# A nanobody against a bacterial DUF1840 protein

The target was a bacterial DUF1840 domain-containing protein, and the binder was a nanobody (VHH).

Target sequence: MITFKSKVSGDINYHTKVGLALLTMMGRDHKVPSAMYANDIPAALSRLQLELAKAAEAAAEDATAAAEQQEKASQAESQRSNNEEEKTDPISLTVRAEPLLKLLQQAQQANVGLMWE

Starting nanobody: EVQLVESGGGLVQAGGSLRLSCAASGFTSRILSTDWYRQAPGKQRVVVASIDKFGNTSYSNSVKGRFTISRDNAKNTVYLQMNSLKPEDTAVYYCAALVLGPTGTVREYWGQGTQVTVSS

The site combined helical target residues (K17, L20, A21, T24, M25, R47, E51, A55, A58, A59, D62 and L93) with two loops, G27 to K31 and P90 to S92. Numbering runs sequentially along each chain, without an antibody scheme, and every swap was in the binder. All structures and binding outcomes here were computed, not measured.

1. The first mutant combined F54W and S58H in CDR2. F54 had rested against target T24, R47 and E51, and S58 against D29. Once these swaps were introduced, predicted binding became tighter, and both were kept. W54 retained target R47 and E51 and hydrogen-bonded to the T24 backbone, while H58 met H30 and K31. Either change may have supplied the gain.

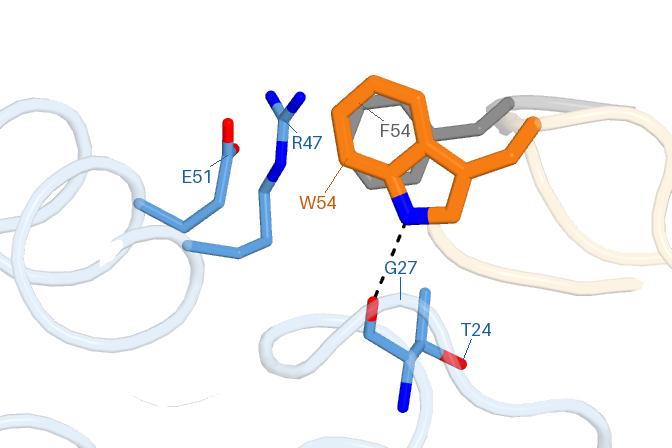
F54W beside target T24, G27, R47 and E51, with the old side chain gray, the new one orange and target residues blue. Each close-up shows one of several predicted models, with close polar atoms joined by dashes; a bond that most other predictions lack is treated as absent in the text.

2. Next came D52T, H58S and P102R. D52 had contacted target T24, H58 had met H30 and K31, and P102 in CDR3 had grazed D62. Benchmarked against the best design so far, this mutant ranked higher for predicted binding and replaced it. T52 reached both target T24 and H30, S58 kept K31, and R102 lay against D62. Binder N56 gained target R28 but lost a hydrogen bond to G27, and W54 left R47. Threonine's methyl group may have improved the fit, and arginine may have suited the acidic D62.

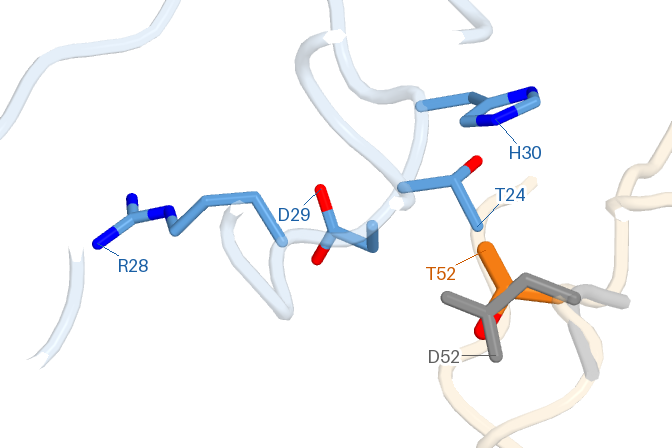
D52T beside target T24, R28, D29 and H30.

3. T52L was paired with T103Y. T52 had touched target T24 and H30, while T103 in CDR3 had only brushed A59 and S92. In terms of predicted binding, the pair was a step backward. Y103 gained target D62 and A63, but binder L52 lost T24, S50 lost H30, and N56 lost R28 and D29. The larger leucine may have unsettled CDR2.

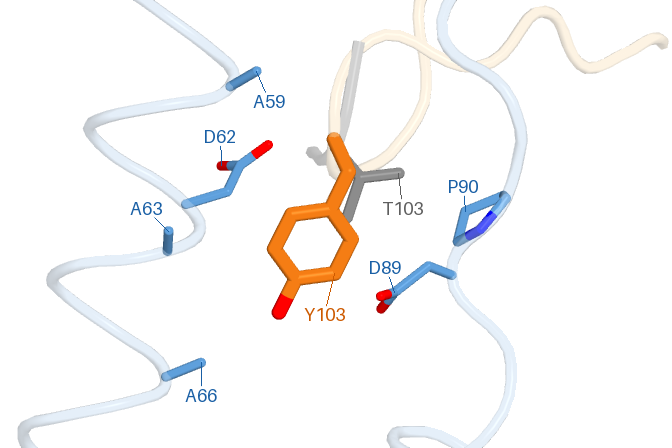
T103Y beside target A59, D62, A63 and P90.

4. W54F came with T105Q. W54 had contacted target T24 and E51, bonding to the T24 backbone, and T105 in CDR3 had leaned on P90. With these swaps the nanobody became a tighter binder in the prediction, and both were carried forward. F54 and Q105 kept the same partners, without the hydrogen bond, so the contacts did not explain the gain.

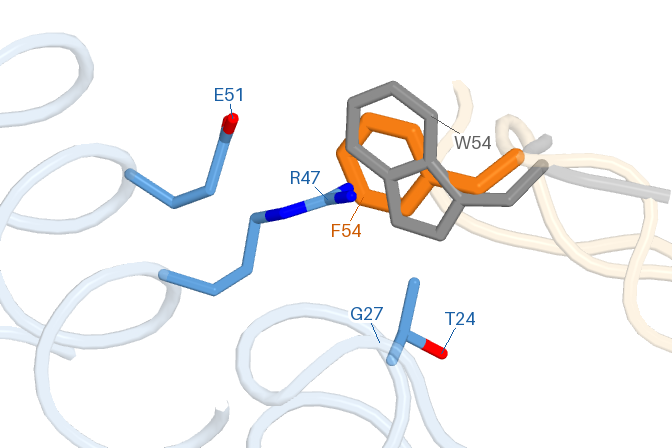
W54F beside target T24, G27, R47 and E51.

5. This mutant carried N56K and G104W. N56 in CDR2 had touched target R28 and D29, and G104 in CDR3 had made a backbone-to-backbone hydrogen bond with L93. Against the best design so far, it ranked lower for predicted binding. K56 added target G27. W104 kept the bond and spread over target L52, A55, A56, A59, S92 and T94, but binder Q105 lost P90. Tryptophan may have crowded the loop, or lysine may have been unwelcome beside the positive R28.

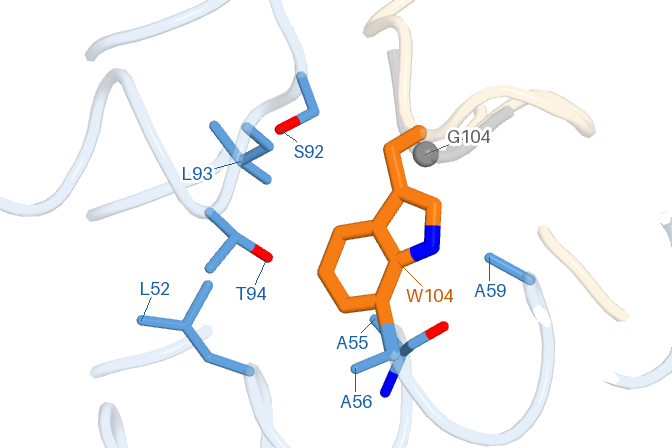
G104W beside target L52, A55, A56, A59, S92, L93 and T94.

6. S33A, T52N and Q105G were tried together. S33 in CDR1 had grazed target T24 and H30, T52 had sat against both, and Q105 against P90. For predicted binding, this was a setback. A33 stayed marginal, N52 traded target H30 for a hydrogen bond to the R28 backbone, and G105 scarcely reached P90. The lost packing may have outweighed the new polar contacts, which included a salt bridge from binder K53 to target E51.

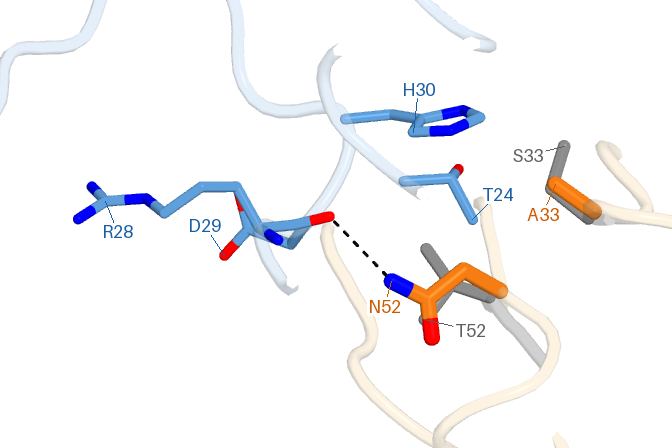
T52N and S33A beside target T24, R28, D29 and H30.

7. F54Y was combined with L98A. F54 had contacted target T24 and E51, and L98 in CDR3 had covered K17 and L20. Once both were introduced, modelled binding weakened. Y54 hydrogen-bonded to target E51, but A98 made no lasting contact. Losing leucine's nonpolar surface was a plausible cause, although the tyrosine could have contributed.

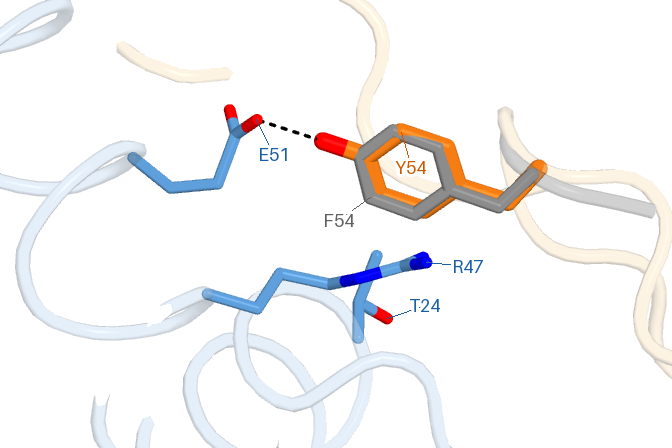
F54Y beside target T24, R47 and E51.

8. L32F and S33A both altered CDR1. L32 had rested on target A21, and S33 had skimmed T24 and H30. Benchmarked against the best design so far, the mutant ranked far lower for predicted binding. F32 touched target A21 and T24, and A33 remained peripheral. The ring may have been too bulky so near the helix, but the contacts offered no clear explanation.

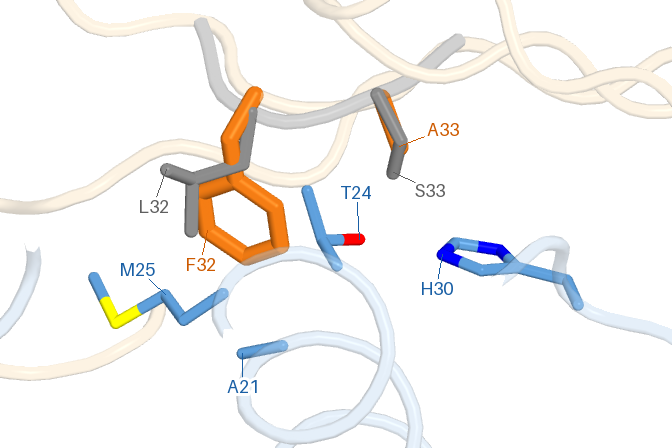
L32F and S33A beside target A21, T24, M25 and H30.

9. R30Y, S33Y and G104W followed. R30 in CDR1 had formed a salt bridge with target D62, S33 had brushed T24 and H30, and G104 had bonded to the L93 backbone. In terms of predicted binding, this was a large step backward. The nanobody shifted, with Y33 against target L20 and H30, W104 against A55, A56, A59, S92 and L93, and Y30 just reaching A58. Losing the D62 bridge and the backbone bond probably cost more than a new bridge from binder E108 to target K17 returned.

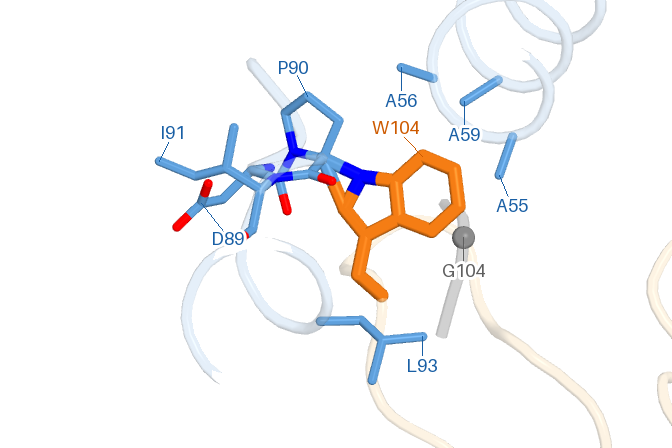
G104W beside target A55, A56, A59, P90 and L93.

10. F54Y was paired with T103P. F54 had lain against target T24 and E51, while T103 had grazed A59, P90 and S92. With these swaps, the nanobody was predicted to bind more weakly. Y54 hydrogen-bonded to target E51 and exchanged T24 for R47, and P103 remained marginal. Despite gains elsewhere, binder L100 lost target L93, suggesting that the rigid proline may have reshaped CDR3.

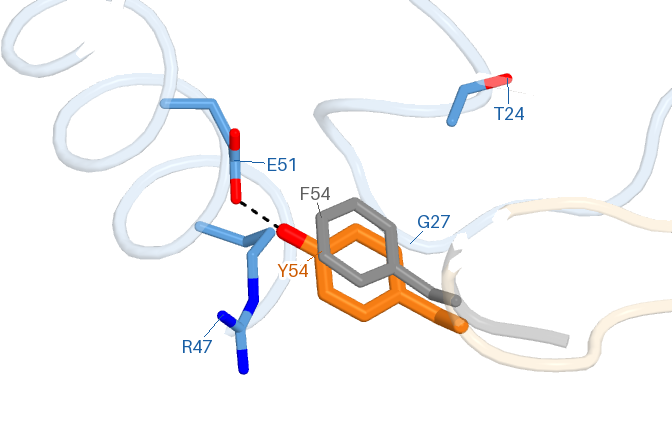
F54Y beside target T24, G27, R47 and E51.

11. D35L, N56D and R102H came together. D35 in CDR1 had skimmed target L20 and H30, N56 had contacted R28 and D29, and R102 by now only brushed A59 and D62. The mutant ranked about level with the best design so far for predicted binding and was not kept. L35 stayed peripheral and H102 hydrogen-bonded to target D62, while D56 lost R28 and T52 lost H30. Gains and losses may have cancelled.

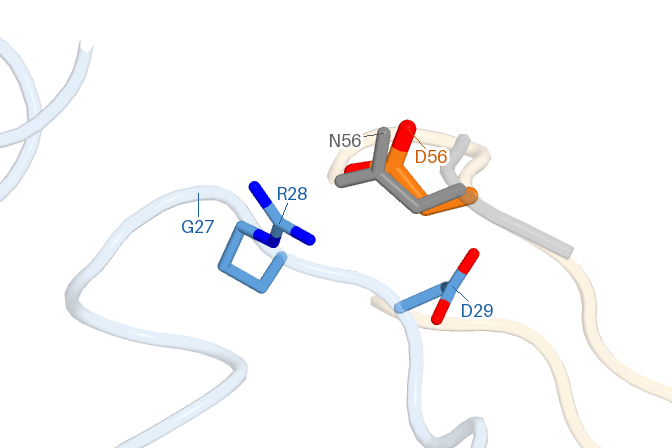
N56D beside target G27, R28 and D29.

12. This mutant carried T52Q, L100M and V106K. T52 had touched target T24 and H30. In CDR3, L100 had covered target M25, A55 and L93, and V106 had covered K17, A21 and L93. For predicted binding, it was a major setback. No reliable bound arrangement emerged, so the new contacts were unknown. Placing lysine in a largely nonpolar patch beside target K17 was one possible cause.

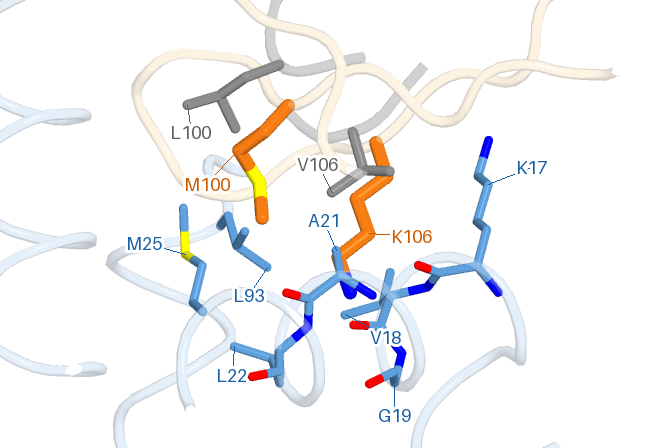
V106K and L100M laid onto the earlier design's pose, beside target K17, A21, M25 and L93.

13. R30I, L100W and G104N were combined. R30 had paired with target D62, L100 had contacted M25, A55 and L93, and G104 had bonded to L93. Once they were introduced, predicted binding became far weaker. I30 could form no salt bridge, W100 left target M25 while adding A56, A58 and A59, and N104 kept the backbone bond while adding S92 and T94. The lost charge pair or tryptophan's bulk may have outweighed these additions.

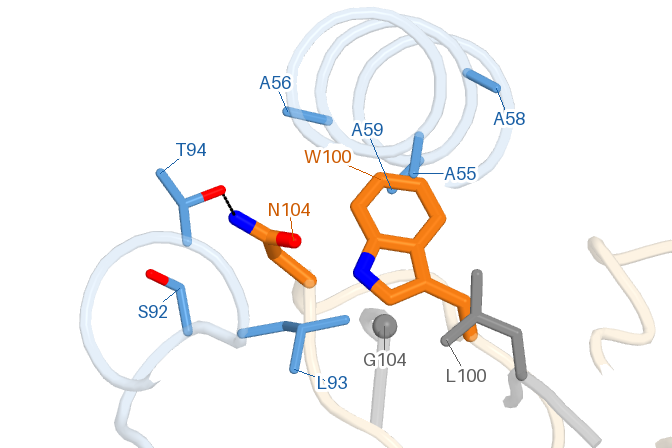
L100W and G104N beside target A55, A56, A58, A59, S92, L93 and T94.

14. T52D and N56R both altered CDR2. T52 had met target T24 and H30, and N56 had met R28 and D29. Compared with the best design so far, the mutant ranked far lower for computed binding. D52 lost target H30, and binder S58 lost K31. R56 bonded to the target G27 backbone but approached R47. Repulsion between these arginines and reduced packing were both plausible causes.

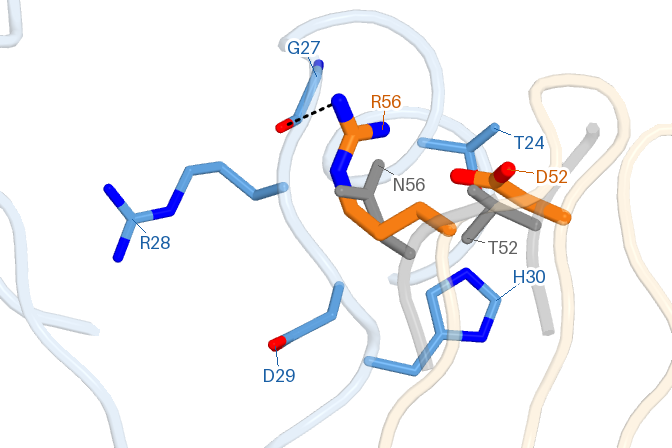
N56R and T52D beside target T24, G27, R28, D29 and H30.

15. S58T came with E108R. S58 had touched target D29 and K31, and E108 in CDR3 had grazed K17. In terms of predicted binding, the pair was a large step backward. The nanobody sat differently, and neither new residue held a steady contact. Reversing a charge near the positive target K17 may have disfavored the earlier arrangement, as might threonine's extra methyl group.

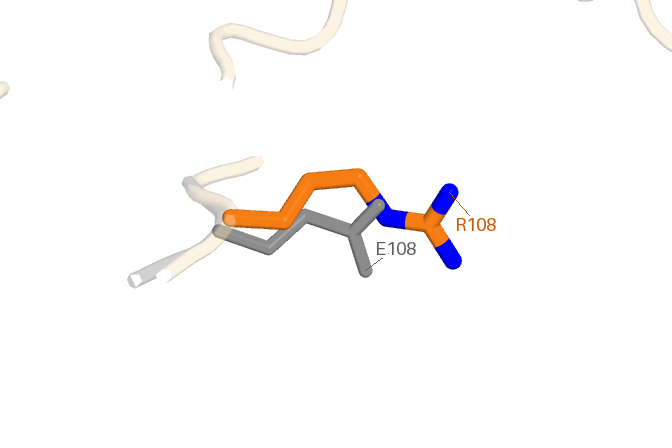
E108R with the old binder laid onto the new pose and no target residue near enough to draw.

16. T52N, V99T and Q105T were tried together. T52 had contacted target T24 and H30, Q105 had contacted P90, and V99 in CDR3 had no regular partner. With these swaps, expected binding weakened. T99 remained unengaged and T105 kept target P90. N52 again traded target H30 for the R28 backbone, while binder N56 lost R28. The repeat suggested that asparagine fitted poorly here, though no mutant isolated it.

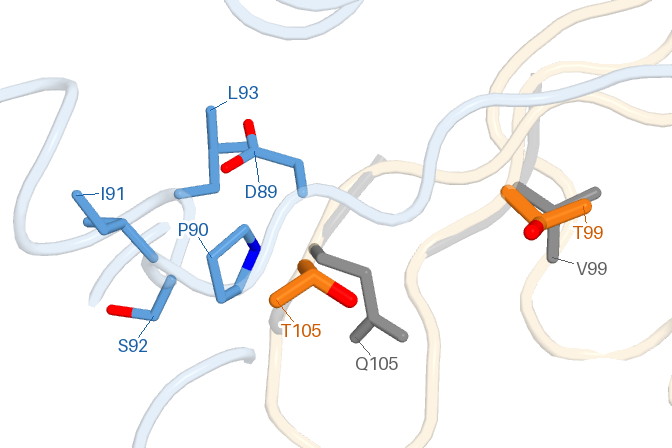
Q105T and V99T with target D89, P90, I91, S92 and L93.

17. S58Y was paired with R102M. S58 had touched target D29 and K31, and R102 had brushed A59 and D62. Benchmarked against the best design so far, the mutant ranked about equally for predicted binding and was not kept. Y58 lay against target H30 and K31, M102 met D62, and binder D35 hydrogen-bonded to H30. Both swapped positions seemed able to accept quite different side chains.

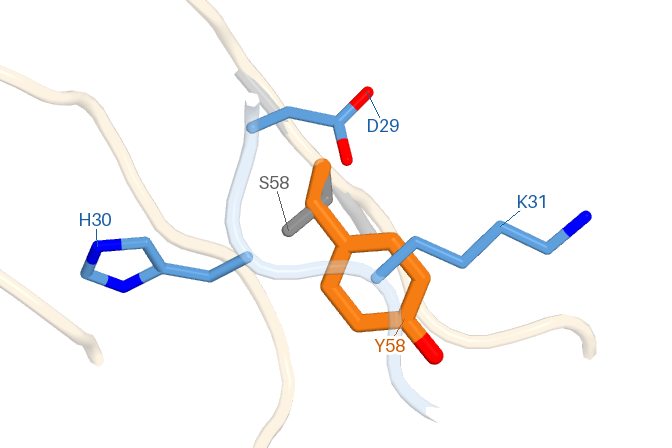
S58Y beside target D29, H30 and K31.

The best design overall was mutant 4, which ranked far above the start for predicted binding. It differed by D52T, P102R and T105Q, since positions 54 and 58 had returned to their starting residues.

Final nanobody: EVQLVESGGGLVQAGGSLRLSCAASGFTSRILSTDWYRQAPGKQRVVVASITKFGNTSYSNSVKGRFTISRDNAKNTVYLQMNSLKPEDTAVYYCAALVLGRTGQVREYWGQGTQVTVSS

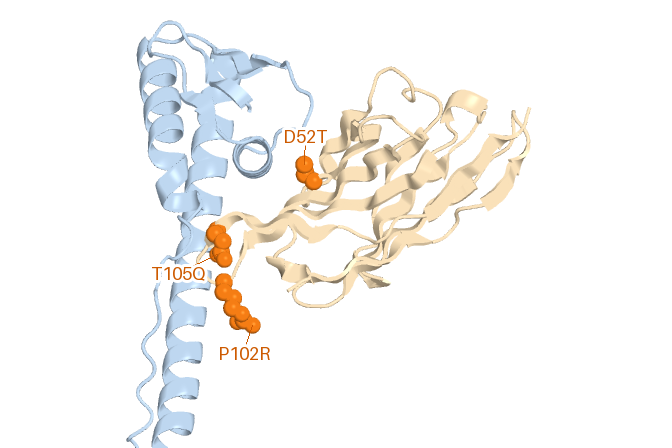
The final complex, with the target pale blue, the binder pale orange and side chains that differ from the start as orange spheres.

Against this target, the predictions favored medium-sized aliphatic side chains at binder positions 32, 98, 100 and 106, covering target K17, L20, A21, M25, A55 and L93. Around them, they favored binder R30 paired with target D62, G104 bonded to the L93 backbone, and Q105 against P90. In CDR2, the preference was for compact T52 against target T24 and H30, aromatic F54 against T24 and E51, and a small polar residue at 56. Binder positions 58 and 102 appeared more tolerant, although S58T belonged to a much poorer mutant.

Because swaps always came in groups, each preference remained an inference. The predictions argued against positive charge at binder positions 56, 106 and 108, large rings at 32, 100 and 104, and removing R30 or L98. They generally favored preserving the existing fit over adding contacts at its expense.